The target is shikimate kinase from Limosilactobacillus.

Target sequence: MKVVLVGFMGSGKTTVSRLLGQKMNLPVTDLDDVIVEQAGPIPVIFETNGETFFRQIEHDLLLECLNQEGILATGGGTPIREDNVAALTDDDALVVLLKANPETTVARVDNDPNRPLLKEDFSTKHVQEMIDARAEHYQNVCDMQIQTDAYTPDEIAEMIIREVVDREREVG

Starting minibinder, the first template: MSDRLELKPFLVADVDEDGRRVVRLIVIIRYGGRERRFTLEVFMDDPEALRELRRLYRRLRRLFARLQR

All structures and binding changes here are computational predictions, unconfirmed by measurement.

Problem: Might you tell me whether D14P/R54Q makes the template a weaker binder?

Solution: Yes, it is predicted to be much weaker, so the template stays. In the binder's first strand, Asp14 rests against target Gln147 and hydrogen-bonds through its backbone to target Tyr151. In the binder's helix, Arg54 forms salt bridges with target Glu163 and Asp166. The variant cannot be placed reliably on the target. Proline lacks a backbone NH and glutamine lacks a charge, so either mutation could be responsible.

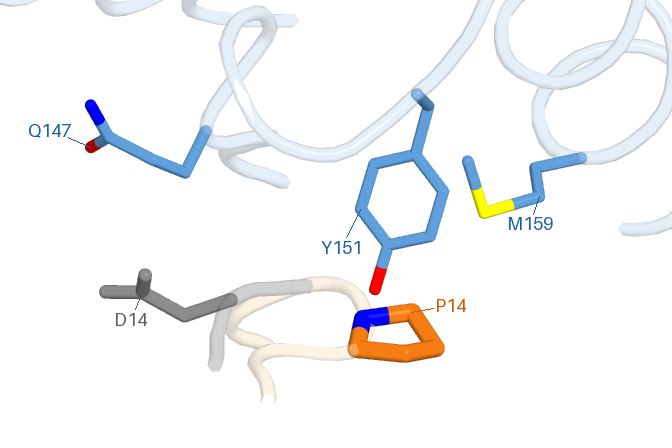
D14P beside target Gln147, Tyr151 and Met159, with the old side chain gray, the new one orange and target residues blue. The close-ups each come from a single predicted structure, whose polar contacts are dashed; the text goes by what most predictions agree on, which may be fewer bonds.

Problem: Is the effect of K8E/R21I/R61M on affinity enhancing, neutral or detrimental?

Solution: Strongly detrimental, by prediction, and the mutations are dropped. Binder Lys8 hydrogen-bonds to the backbone of target Cys142, and binder Arg61 lies against target Arg167. Arg21, in the binder's second strand, bonds to the backbone of target Ala150, leans on Tyr151 and pairs with Glu155. No dependable bound structure emerges for the variant. Lost polar contacts at binder positions 8 and 21 are plausible causes.

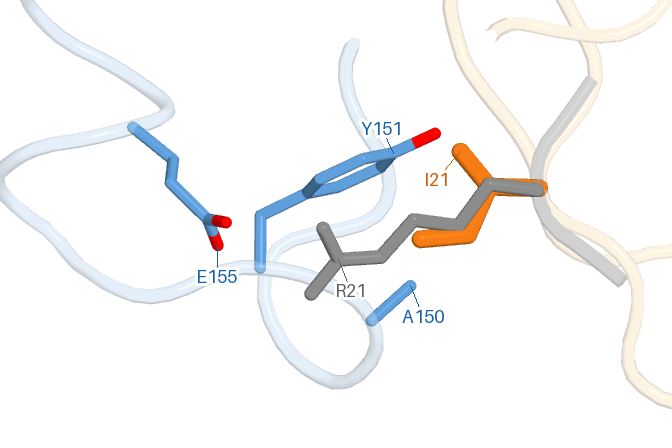
R21I, overlaid on the template's pose, near target Ala150, Tyr151 and Glu155.

Problem: What would you expect if A13Q/R58K/R62I were applied to the binder?

Solution: Expect weaker binding; the template stands. Binder Ala13 pairs backbone to backbone with target strand residues Gln145 and Gln147, while its methyl group meets target Ile146, Tyr151 and Met159. Binder Arg58 and Arg62 both form salt bridges with target Glu170. The variant's placement is uncertain, but polar glutamine may suit that hydrophobic patch poorly, and isoleucine cannot keep a salt bridge.

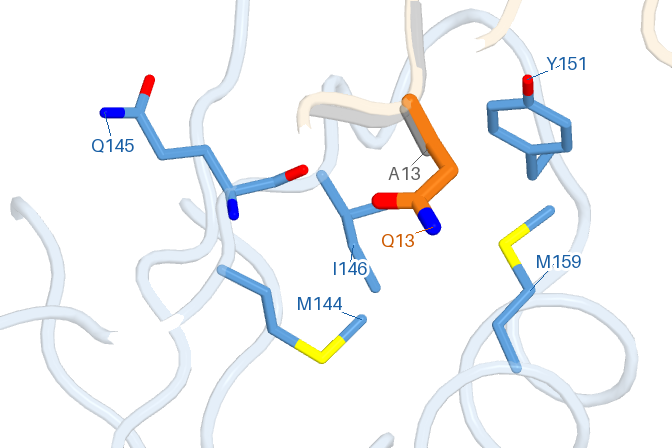
A13Q among target Met144, Gln145, Ile146, Tyr151 and Met159.

Problem: Is A13I/D14G/R61D neutral as far as binding goes?

Solution: No, it is modelled as detrimental and is set aside. Binder Ile13 keeps the strand pairing and also reaches target Met144. However, binder Gly14 gives up the contact with target Gln147, and binder Asp61 puts a negative charge near target Asp143. That repulsion, or a strand loosened by glycine, may outweigh the added packing.

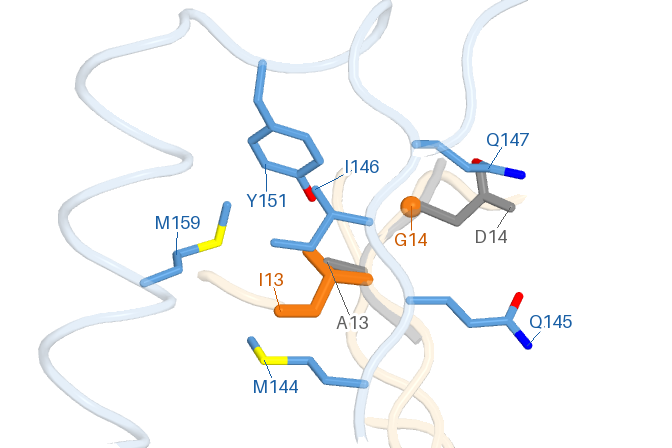
A13I/D14G with target Met144 through Gln147, Tyr151 and Met159.

Problem: Is the E6R/M44Q variant expected to keep, gain or lose binding?

Solution: It is expected to gain binding, and it becomes the template. Binder loop residue Met44 lies against target Tyr151; Gln44 keeps that contact and adds a hydrogen bond, as suits an amide beside a tyrosine. Binder position 6 has no lasting target contact before or after. The new bond is the visible explanation, although the charge reversal may also contribute.

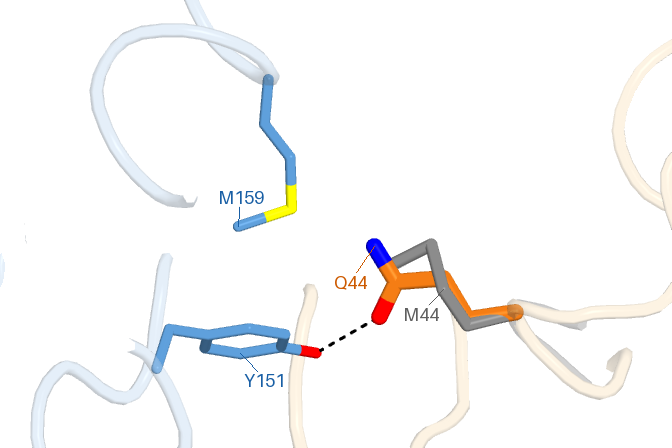
M44Q beside target Tyr151 and Met159.

Problem: What consequence does R21A have for binding?

Solution: Predicted binding becomes far weaker, so binder Arg21 stays. No convincing complex is found for the variant. Alanine can neither pair with target Glu155 nor offer a side-chain hydrogen bond to target Ala150, and it has little surface to lay against Tyr151. This step isolates position 21 and suggests that its arginine is an anchor.

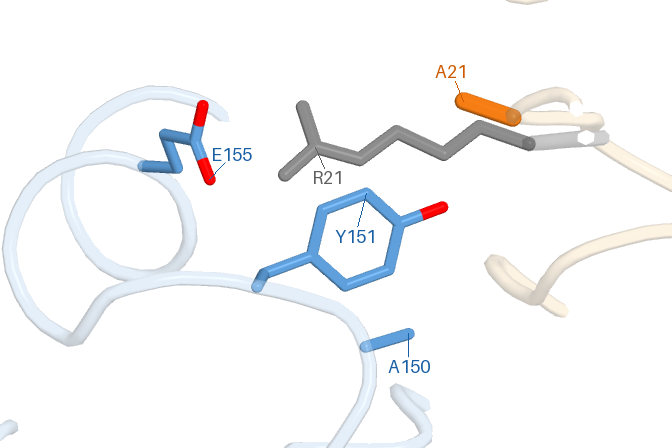
R21A with target Ala150, Tyr151 and Glu155.

Problem: Could you tell me whether A13G makes this a weaker binder?

Solution: Yes, a much weaker one in the prediction, and binder Ala13 is retained. Glycine preserves the backbone bonds to target Gln145 and Gln147 but loses the contacts with Ile146, Tyr151 and Met159. Strand pairing alone appears insufficient: the methyl group probably supplies important hydrophobic packing, and glycine may also make the strand too flexible.

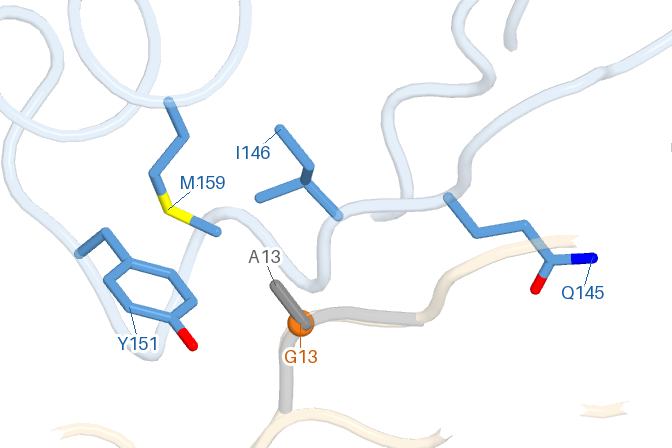
A13G with target Gln145, Ile146, Tyr151 and Met159.

Problem: How would you classify A13L/R62S: enhancing, neutral or detrimental?

Solution: About neutral for computed affinity, so the template is unchanged. Binder Leu13 keeps alanine's contacts and adds target Met144. Binder Ser62 loses the salt bridge to target Glu170, and binder Phe10 slips off target Gln145. Position 13 apparently has room for a larger hydrophobic group, though gains and losses may be cancelling.

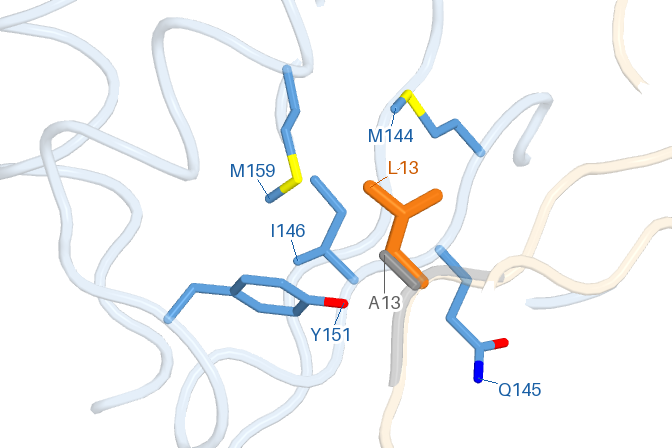
A13L among target Met144, Gln145, Ile146, Tyr151 and Met159.

Problem: What would you expect from applying K8H/V15L/R54K?

Solution: Expect stronger binding; this is the new template. Binder His8 leaves target Asn140 but hydrogen-bonds to the backbone of Gln139 as well as Cys142. Binder Leu15 settles against target Ala150, which valine only grazes. Binder Lys54 keeps the bridge to target Glu163 while losing Arg162 and Asp166 in this model. The strand mutations plausibly supply the gain, but none is tested alone, and neighboring contacts shift too.

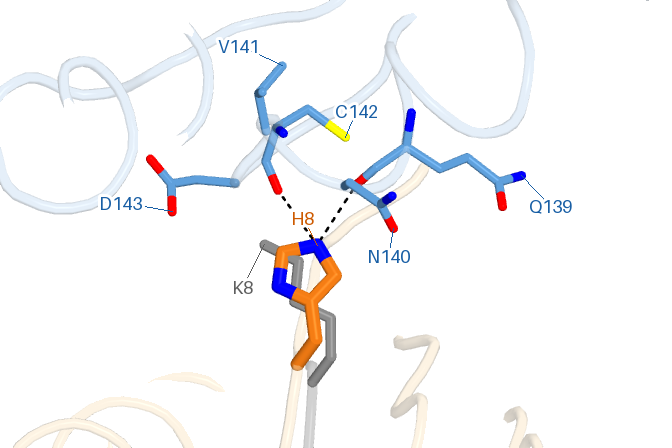
K8H beside target Gln139 through Asp143.

Problem: Is R21K/Q44W/R61W a neutral change for binding?

Solution: No, it is predicted to be highly detrimental and is not kept. Binder Lys21 still meets target Tyr151 and Glu155 but loses the bond to the Ala150 backbone. Binder Trp44 spreads over target Tyr151, Glu155 and Met159 without glutamine's hydrogen bond. Binder Trp61 trades a salt bridge that Arg61 now makes with target Glu170 for a hydrogen bond to Asp143. Extra bulk seemingly fails to replace these particular polar contacts.

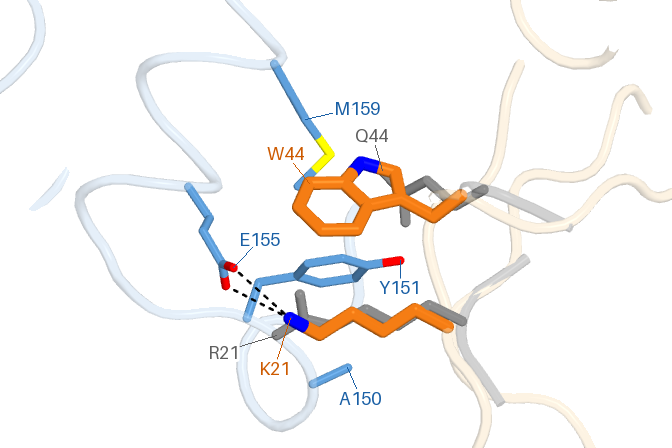
R21K/Q44W with target Ala150, Tyr151, Glu155 and Met159.

Problem: May I ask whether the R58A variant should keep, gain or lose binding?

Solution: It is predicted to gain binding and takes over as the template. In the binder's helix, Arg58 forms salt bridges with target Asp166 and Glu170, whereas Ala58 simply touches Glu170. Binder Arg62 also loses its bridge to that glutamate, while binder Ile28 regains contact with target Gln139. These contacts do not readily explain the gain. Alanine may relieve crowding in an arginine-rich helix.

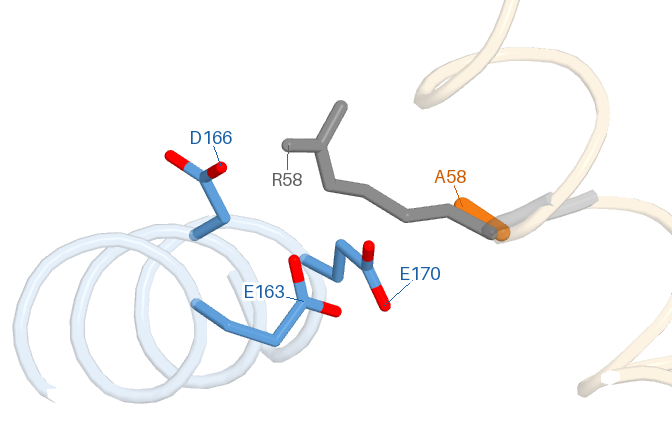
R58A near target Glu163, Asp166 and Glu170.

Problem: What does R21E/R61H do to binding?

Solution: Modelled binding becomes much weaker, and the template holds. Binder Glu21 still touches target Tyr151 but loses Ala150 and Glu155, and binder Gln44 comes away from that tyrosine. Binder His61 exchanges target Arg167 and Glu170 for a hydrogen bond to Asp143. Given R21A, the charge reversal near target Glu155 is the likelier cause, though histidine may share the blame.

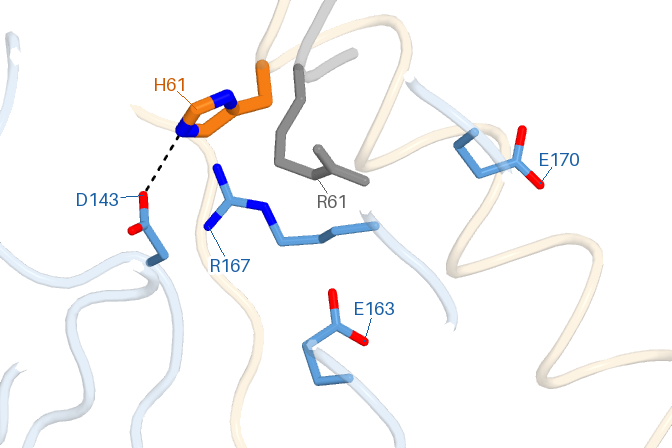
R61H with target Asp143, Glu163, Arg167 and Glu170.

Problem: Would you say F10G/D14Q/R61N makes the binder weaker?

Solution: Yes, far weaker by prediction, so it is discarded. Binder Phe10 lies across target Gln139, Cys142, Asp143 and Gln145, a surface glycine cannot cover. Binder Asn61 lacks the charge to pair with target Glu170, and D14Q alters the residue against target Gln147. Losing the aromatic ring is a reasonable suspect, but the variant has no trustworthy bound model.

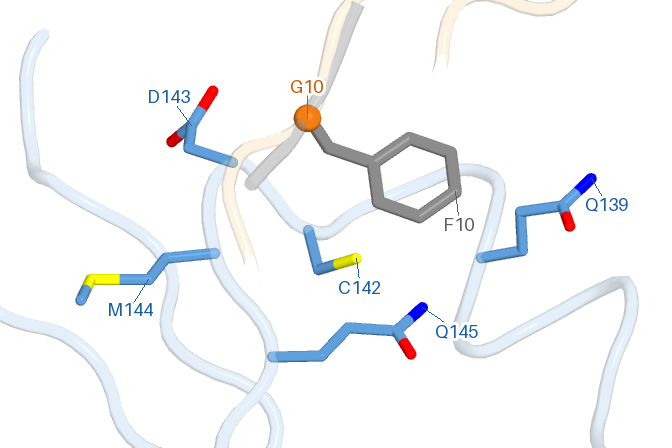
F10G, superimposed on the template's pose, near target Gln139 and Cys142 through Gln145.

Problem: Would you class Q68N as enhancing, neutral or detrimental?

Solution: Essentially neutral for predicted affinity, and the template remains. Binder position 68, at the end of the helix, makes no persistent target contact with either amide side chain, so shortening it probably matters little.

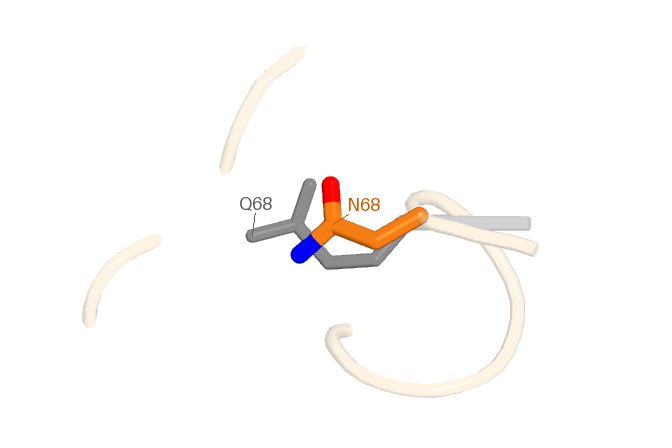
Q68N, with no target residue close enough to draw.

Problem: What would you expect if R69Q were applied?

Solution: Expect roughly unchanged binding, and the mutation is not carried forward. Neither arginine nor glutamine at the binder's last position engages the target consistently, which suggests this charge is dispensable.

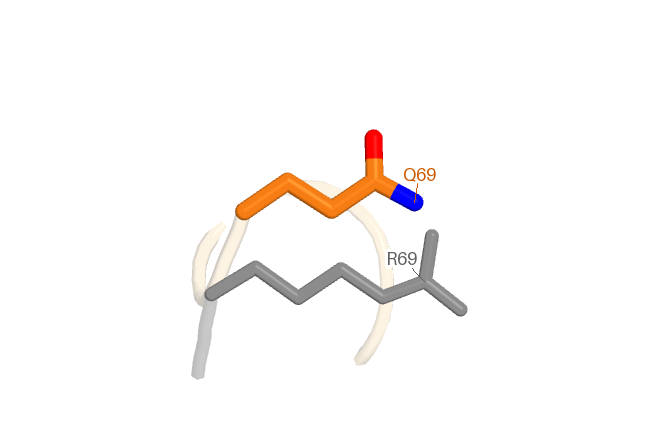
R69Q, with no target residue near enough to show.

The best design overall is the template reached at the R58A step. It carries E6R/K8H/V15L/M44Q/R54K/R58A, has a confidently modelled interface and is predicted to bind far better than the start.

Final sequence: MSDRLRLHPFLVADLDEDGRRVVRLIVIIRYGGRERRFTLEVFQDDPEALRELKRLYARLRRLFARLQR

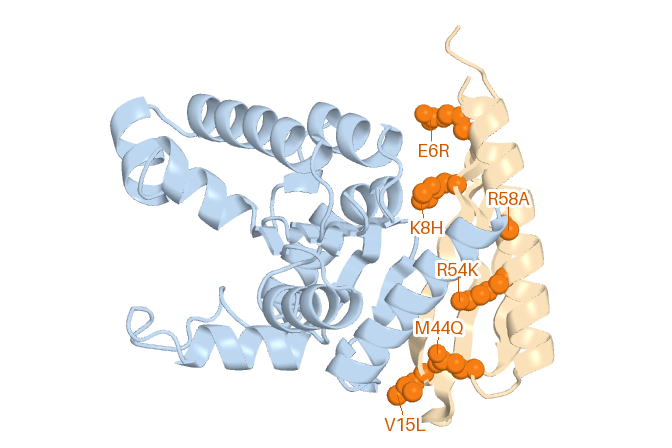
The final complex, with the target pale blue, the binder pale orange and side chains that differ from the start as orange spheres.

The predictions favor a binder strand whose Leu11 and Ala13 pair with the target backbone at Asp143, Gln145 and Gln147. Binder position 13 needs a hydrophobic side chain against target Ile146, Tyr151 and Met159: alanine suffices, and leucine appears tolerated. Arginine is favored at binder position 21, where it engages target Ala150, Tyr151 and Glu155 together. Every variant replacing it fares far worse, although only alanine is tested alone.

With less certainty, because the mutations come in groups, the predictions favor the binder's aromatic Phe10, hydrogen-bonding His8 and Gln44, and hydrophobic Leu15. Along the binder's helix, the best design keeps positive Lys54 and Arg61 near target Glu163, Asp166 and Glu170, yet alanine outperforms arginine at binder position 58, so more salt bridges are not always better.

The predictions argue against glycine at binder position 13 and, more tentatively, against glycine or proline elsewhere in that strand or an acidic side chain near target Asp143 or Glu155. The mutations tried at the binder's last two positions make little predicted difference.